# Mutations in a minibinder against leucyl/phenylalanyl-tRNA--protein transferase

Target, the *Streptomyces* transferase (possibly one domain of it): MPDTATGGPVTATPGPDTDGSSWRDTRPGPGGQVPAAVGGELSGATLLDAYRLGVFCQPTEDPEQIMVNREIYAPDVASGEIPTLPGGADPYGVLWWSPSQRSLLPVDGFRLGRRGTKHHRQNPGVVSTFDTAFDEVVERCREGRETLWLTDPLVSGLRSLHREGAVHSLEIRAGGKLVAGLVGYAFPRVFVVDTAFQCEPHCLKALYLDLALRAREAGIEFIDLQVDAEHKRRLGATLHERDLYLGLLAGDRKAETALNAAPRSLARNLREYSATTEDKS

Starting binder, 93 residues: MEDDEDRDESEMLKEFFERLRRRFLRYFEIYPDDRDLFDDFKDLFERYFDDVFKGNGDVEEEFKEFLRDLKEFIKDNKGLFFLFFFIFDLFKD

Computed backbone of the complex, before any changes:
């Protein structure tokens, strides 16, 4: 296929190697308050199929957590409510979730707040970059966790998808130093944020502002923040029923422009944000 | 048996139980508005505290019973999905 084929990375995610996806012959269970599946390999193909199905993973290599997962969910696996994916070592080392509600941030509904706006206006030289430091962003997201869900197999799967253009990193840099970042999946109508970090307060708001502006330019309608949290609601996220979310993933939207990878300045982002919020007055 | 590296499985379960307890408390620092839920969860942990944390009885069996009660508690209380994630440290972003 020519590199100039239409459909860009947002709509033309490379197909997984069919031999590498644990979802090939297994559909998610009903989900909700139990996992939609257990087990499977964390290959790029498996991860991409899962996120297309509206399912996200929670791996662990902690033996006590695996024992807890088995004790809690083995009856539901035995009854057939929770399917088991083929591959992997211990099925209870990977839980896959499909909650009844999803935290979605409409790209046109992002809110920075007055303190965030003031703080960032006073910090010139803050820029964003796109896809320039994936490995460093992932490592920063792994730091400080008591229980590590970003296991080496998961990172390997994410890196595979990053090389293929399905997973992206977004970086906020101050004075060249990486001060915030995220990793996520780009789909035609939704950008799914998988993990993020910040060095200090307010950096995450700059990160999500930049993402929202890039997503809007690309025709993406929502940023998926997965589970509910107070700080996400302050950014403008609201809970949506899973059926609506699954509809966004299945969307029939025609080809869209790819996410623009050019660096952006925080100053430009604040000007664009301020222009959109002036209508409130 | 006198070597710290010879700690039995019960010591690891006690430490894991205490981790869950700390995460429970952190959840309600973040989501303070559900006092009835907080009280119910506190009662659940207190029911098992002596048998699991202090090691009174069969620690492994008591911990498994705690997990079964926790699962039933979550099933009986709509909207506890996120509490489960905080208690088990399943998300930190």
């Amino acid at each position: 296929m020519p590199d100039t084929a239409t459909g860009g990375p947002v709509t033309a995610t490379p197909g997984p190697d069919t031999d590498g996806s644990s979802w090939r012959d297994t559909r998610p269970g009903p989900g909700g308050q139990v996992p939609a599946a257990v087990g499977g390999e964390l290959s790029g193909a498996t991860l991409l199929d899962a996120y297309r199905l509206g399912v996200f993973c929670q791996p662990t290599e902690d033996p006590e957590q695996i024992m807890v997962n088995r004790e809690i969910y083995a009856p539901d696996v035995a009854s057939g409510e929770i399917p088991t994916l083929p591959g992997g070592a211990d099925p209870y080392g990977v839980l896959w979730w499909s909650p009844s509600q999803r935290s979605l941030l409409p790209v046109d509904g992002f809110r920075l707040g007055r303190r965030g706006t003031k703080h960032h206006r006073q910090n010139p030289g803050v820029v964003s970059t796109f896809d320039t430091a994936f490995d460093e962003v992932v490592e920063r997201c792994r730091e400080g966790r008591e229980t590590l869900w970003l296991t080496d197999p998961l990172v390997s799967g994410l890196r595979s998808l990053h090389r293929e253009g399905a997973v992206h990193s977004l970086e906020i840099r101050a004075g060249g130093k990486l001060v915030a970042g995220l990793v996520g999946y780009a789909f035609p109508r939704v950008f799914v944020v998988d993990t993020a970090f910040q060095c200090e307060p307010h950096c995450l708001k700059a990160l999500y502002l930049d993402l929202a502006l890039r997503a809007r330019e690309a025709g993406i309608e929502f940023i998926d923040l997965q589970v509910d949290a107070e700080h996400k609601r302050r950014l403008g996220a609201t809970l949506h029923e899973r059926d609506l979310y699954l509809g966004l993933l299945a969307g029939d939207r025609k080809a869209e422009t790819a996410l623009n990878a050019a660096p952006r300045s925080l100053a430009r982002n604040l000007r664009e944000y301020s222009a959109t919020t002036e209508d409130k007055s | 048996m006198e070597d710290d590296e010879d700690r039995d499985e019960s010591e690891m379960l006690k430490e894991f139980f205490e981790r869950l307890r700390r995460r429970f408390l952190r959840y309600f620092e973040i989501y303070p508005d559900d006092r009835d839920l907080f009280d119910d969860f506190k009662d659940l942990f207190e029911r098992y505290f002596d048998d699991v944390f202090k090691g009174n009885g069969d620690v492994e069996e008591e911990f498994k019973e705690f997990l079964r009660d926790l699962k039933e508690f979550i099933k009986d209380n709509k909207g506890l999905f996120f509490l489960f994630f905080f208690i088990f440290d399943l998300f930190k972003d």

The target site combined an acidic helix, a strand surface around Trp97, and loops bearing Gln33, Glu146 and Val227. The binder met it mainly through helices 1, 3 and 4 and its C-terminal tail. All structures and binding outcomes here were predicted, and none was measured.

## Step 1: F85Y

The F85Y variant was predicted to bind more strongly than the starting design and was carried forward. Phe85, in helix 4, had rested against target Trp97, whereas Tyr85 found no lasting partner. The binder repositioned: its Leu13 reached target Met67 and its Arg19 paired with target Glu64, while its Phe81 left target Trp97 and Pro99. Any benefit was probably indirect.

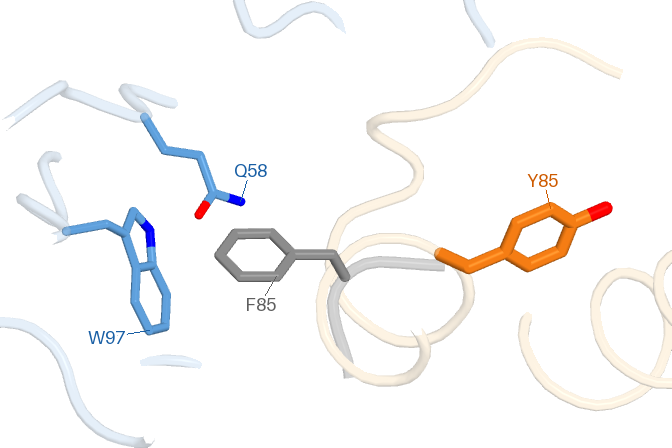
F85Y near target Gln58 and Trp97, with the old side chain gray, the new one orange and target residues blue. Dashes in these pictures mark polar contacts in a single prediction; the discussion ignores those that don't recur across predictions.

## Step 2: K75E

K75E produced looser predicted binding than the best design so far. Both side chains at this helix 3 position only grazed target Gln33, so the contacts did not explain the loss. Added negative charge may have suited this acidic site poorly.

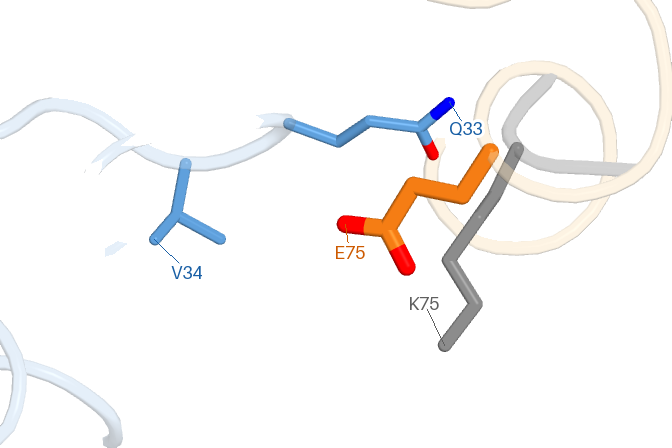
K75E beside target Gln33 and Val34.

## Step 3: L80Y

With L80Y, the modelled association was disfavored relative to the best design so far. Leu80, in helix 4, had lain against target Trp97 and Pro99 and made a backbone hydrogen bond to target Gln33. Tyr80 touched only Gln33 and the binder moved, suggesting that the ring fitted poorly in leucine's place.

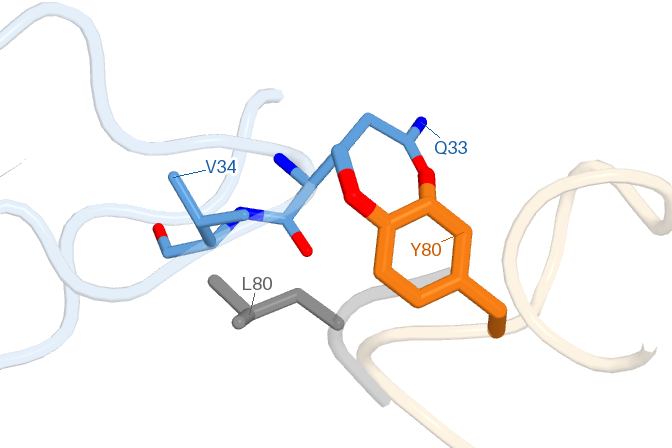
L80Y near target Gln33 and Val34, with the old binder laid onto the new pose.

## Step 4: D89Y

The computed outcome of D89Y was strongly negative for binding. Asp89, in helix 4, had sat near the similarly charged target Glu146. Removing that repulsion might have helped, but the variant could not be placed reliably, leaving the cause unresolved.

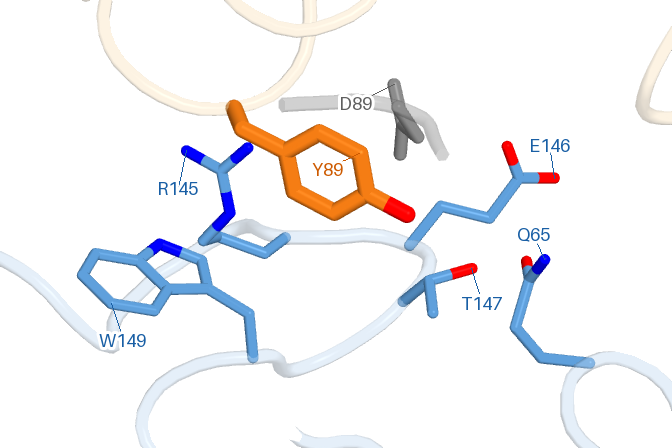
D89Y near target Gln65, Glu146 and Thr147, with the variant laid onto the earlier design's pose.

## Step 5: G79A and F88A

With G79A and F88A, the predicted interaction lost much of its strength. In helix 4, Gly79 had brushed target Gln33, while Phe88 had covered target Gln58, Gln65, Leu95 and Trp97. No dependable binding mode emerged. Losing the ring was a plausible cause, but the mutations were not separated.

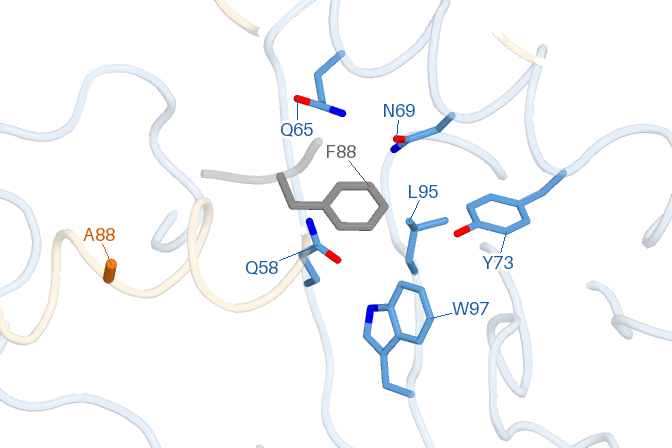
F88A near target Gln58, Leu95 and Trp97, with the variant laid onto the earlier design's pose.

## Step 6: L80I

L80I gave looser modelled binding than the best design so far. Ile80 retained leucine's contact with target Trp97 but lost Pro99 and the backbone hydrogen bond to Gln33. Together with L80Y, this suggested that leucine's shape mattered in this pose, beyond its hydrophobicity.

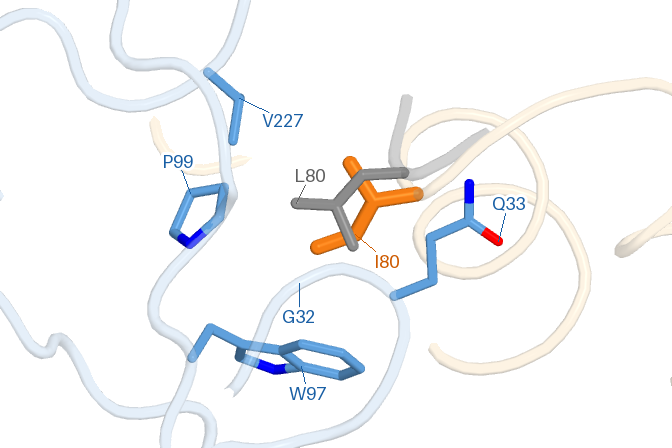
L80I among target Gln33, Trp97 and Pro99.

## Step 7: M12E

For the binder carrying M12E, the predicted association was less favorable. Met12, in helix 1, had leaned on target Pro63 and Glu64. Glu12 instead brought a negative charge near Glu64, which lost its salt bridge to binder Arg19. Repulsion and lost packing probably both contributed.

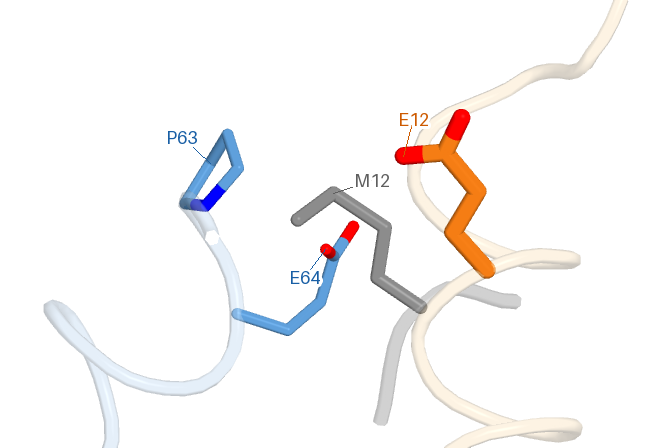
M12E beside target Pro63 and Glu64.

## Step 8: G79L

G79L was computed to be detrimental to binding. Gly79 had made only glancing contact with target Gln33, and the variant's placement was uncertain. There may have been little room for a side chain, consistent with the variant containing G79A.

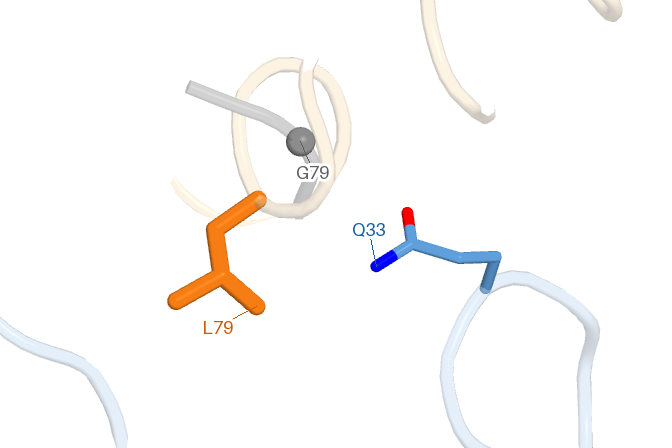
G79L beside target Gln33.

## Step 9: F88L

The F88L variant lost predicted strength against the best design so far. Its position on the target was poorly defined. Leucine, although hydrophobic, may have been unable to replace the broad phenyl ring against target Gln58, Gln65, Leu95 and Trp97.

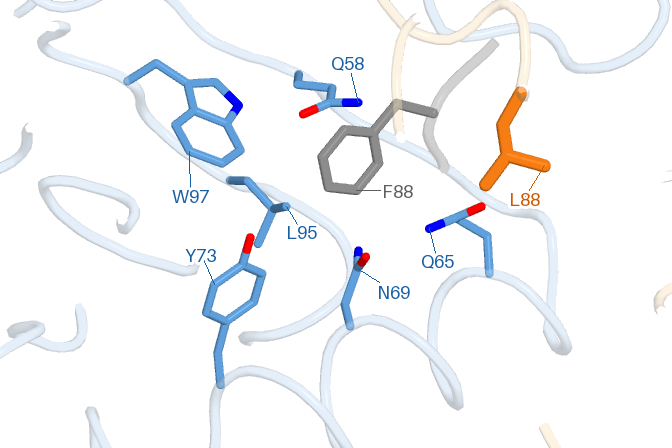
F88L near target Gln58, Gln65, Leu95 and Trp97.

## Step 10: F16H and F91L

F16H with F91L produced looser computed binding. Phe16, in helix 1, had contacted target Gln65 and Val68, and Phe91, in the tail, target Val227. The variant had no trustworthy pose. Each mutation reduced nonpolar surface facing a valine, but neither could be blamed individually.

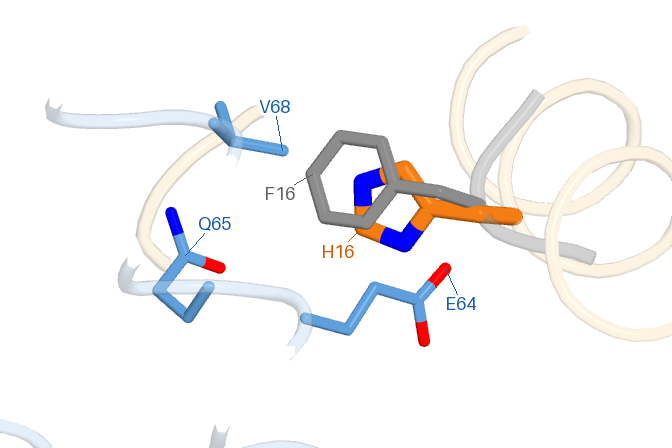
F16H near target Glu64, Gln65 and Val68.

## Step 11: D89N

With D89N, the predicted association was disfavored relative to the best design so far. Asparagine removed the negative charge near target Glu146 at almost the same size, yet the complex could not be modelled reliably. Neutralizing this position was apparently not enough.

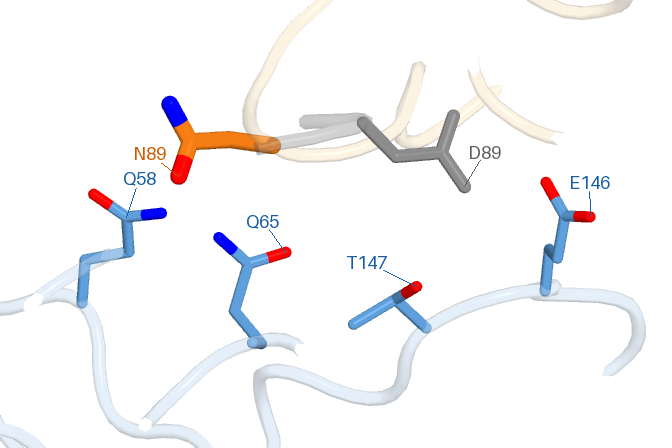
D89N near target Glu146 and Thr147, with the variant laid onto the earlier design's pose.

## Step 12: F82S and D93Q

The computed outcome of F82S with D93Q was strongly positive for binding, and both were carried forward. Neither Phe82, in helix 4, nor the terminal Asp93 had engaged the target consistently. Ser82 hydrogen-bonded to the backbone of target Asp228. Gln93 bonded to the backbone of target Val193 and Asp194, and to target Gln226 and Lys232, as suits an amide that both donates and accepts hydrogen bonds.

The binder resettled, its Tyr31 reaching target Glu230 and its Leu80 leaving target Trp97 and Pro99. The new polar anchors probably helped, but their separate contributions were unknown.

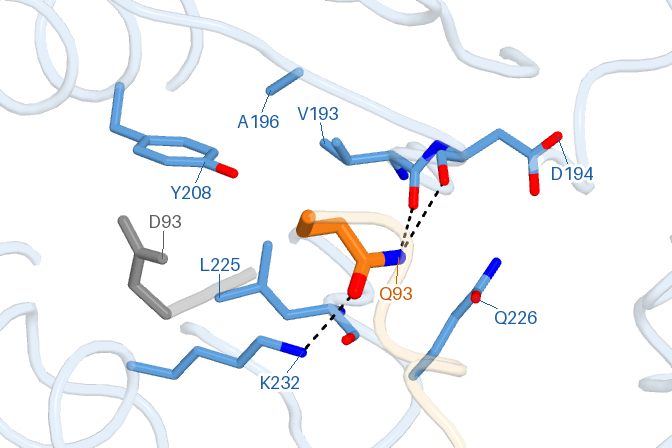
D93Q among target Val193, Asp194, Gln226 and Lys232, with the old binder laid onto the new pose.

## Step 13: F88H

The F88H variant was predicted to bind far more weakly than the new best design so far. Phe88 now only skimmed target Gln65, Val68, Ile72 and Thr147. His88 met target Trp97 and made a backbone hydrogen bond to target Gln58, but the binder moved and its Arg23 lost a salt bridge to target Glu146. Phenylalanine may have helped maintain the overall fit despite its light contacts.

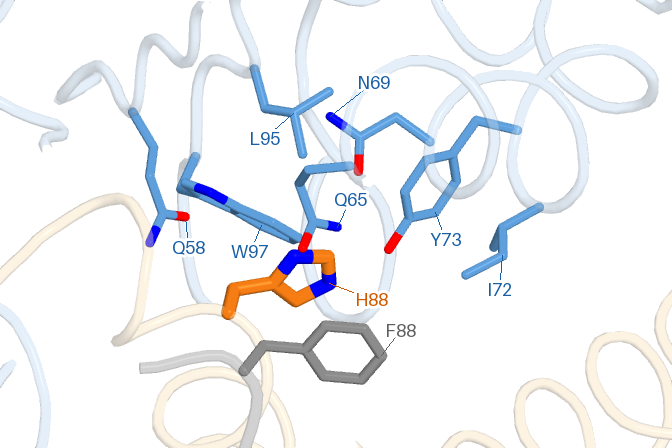
F88H near target Gln58, Ile72 and Trp97.

## Step 14: K64Y and K71L

K64Y with K71L produced much looser predicted binding, and no pose could be assigned with confidence. In helix 3, binder Lys64 had lain against target Glu71, while binder Lys71 had contacted target Ile72 and formed a salt bridge with target Asp76. Removing positive charge opposite these acids was probably costly, though neither mutation was tested alone.

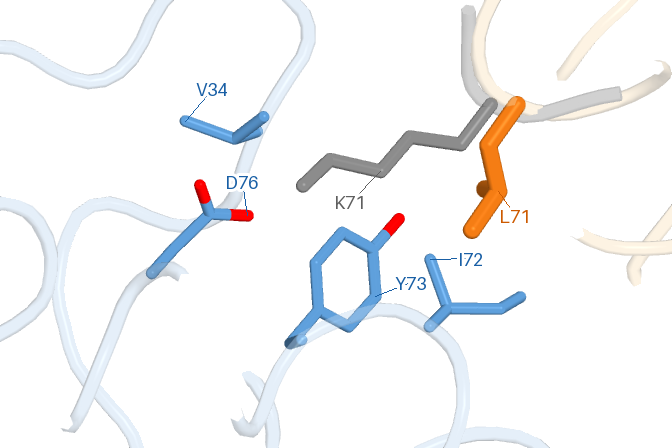
K71L near target Ile72 and Asp76, with the variant laid onto the earlier design's pose.

## Step 15: D89K

For the binder carrying D89K, the modelled association was strongly disfavored. Although still near target Glu146, Asp89 now hydrogen-bonded to the side chain and backbone of target Thr147. Lysine offered a complementary charge but yielded no reliable pose, perhaps because it lost those bonds without supplying comparable contacts.

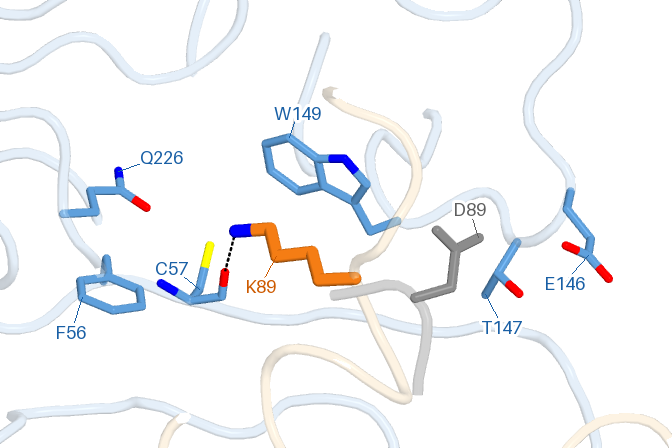
D89K near target Glu146, Thr147 and Trp149.

## Step 16: M12Y and R68N

M12Y with R68N was computed to be markedly negative for binding. Tyr12 kept methionine's contact with target Glu64 and added a hydrogen bond. In helix 3, however, the shorter, neutral Asn68 scarcely reached target Glu71, with which Arg68 had formed a salt bridge. Binder Tyr85 and Leu90 also lost hydrogen bonds to target Gln58. The broken salt bridge was a plausible but unproven cause.

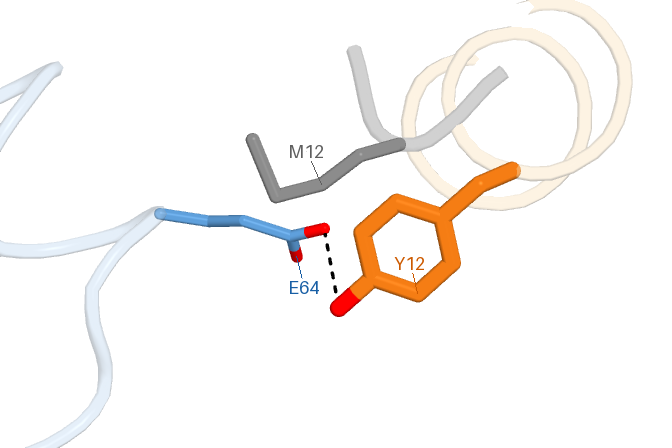
M12Y beside target Glu64.

## Step 17: D89Y

Applied to the design now containing Ser82 and Gln93, D89Y strengthened the predicted interaction and was retained. Tyr89 gave up aspartate's bonds to target Thr147, lay against target Gln58, Gln65, Leu95 and Trp97, and hydrogen-bonded to target Asn69. Binder Arg23 gained a bond to Thr147.

Tyrosine thus covered the patch that Phe88 had occupied when the same mutation fared badly in step 4. The rearrangement in step 12 had probably made room for it.

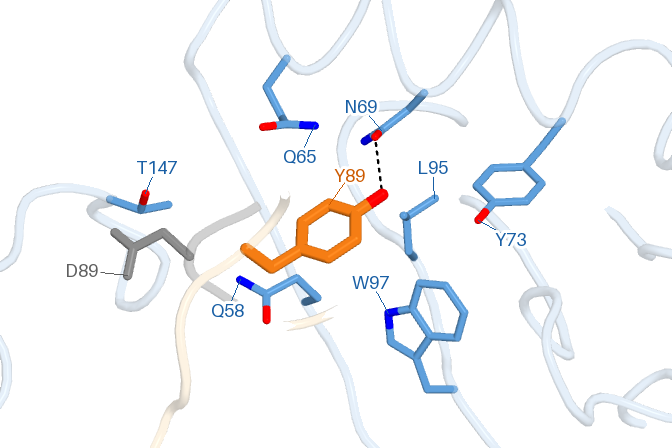
D89Y near target Gln58, Gln65, Asn69, Leu95 and Trp97.

## The resulting design

The best design overall carried F82S, F85Y, D89Y and D93Q. It had a confidently modelled interface and was predicted to bind far better than the starting binder.

Its sequence: MEDDEDRDESEMLKEFFERLRRRFLRYFEIYPDDRDLFDDFKDLFERYFDDVFKGNGDVEEEFKEFLRDLKEFIKDNKGLFSLFYFIFYLFKQ

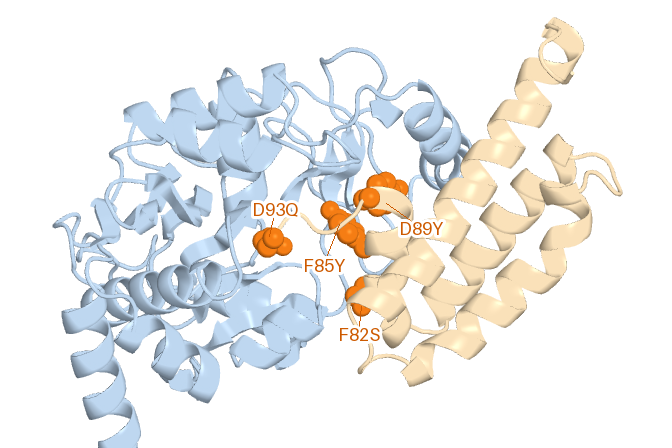
The final complex, with the target pale blue, the binder pale orange and side chains differing from the start as orange spheres.

## What the target wants from a binder

The predictions favored an aromatic center, with binder Phe81, Tyr85 and Tyr89 around target Trp97, and binder Phe16 and Phe88 against target Val68. Beside it, they favored small, polar Ser82 and hydrogen-bonding Gln93, tested only as a pair. Basic binder residues faced the acidic rim: Arg19 and Arg23 met target Glu64 and Glu146, Lys64 and Arg68 met target Glu71, and Lys71 met target Asp76. Their individual roles were inferred from contacts and combined mutations.

The predictions disfavored acids at binder positions 12 and 75, bulk at 79, and every replacement tried for Leu80 or Phe88, although positions 79 and 80 were tested only before the rearrangement in step 12. At position 89, neutralizing or reversing the charge was insufficient, and tyrosine was favored only once the patch around target Leu95 and Trp97 had been vacated.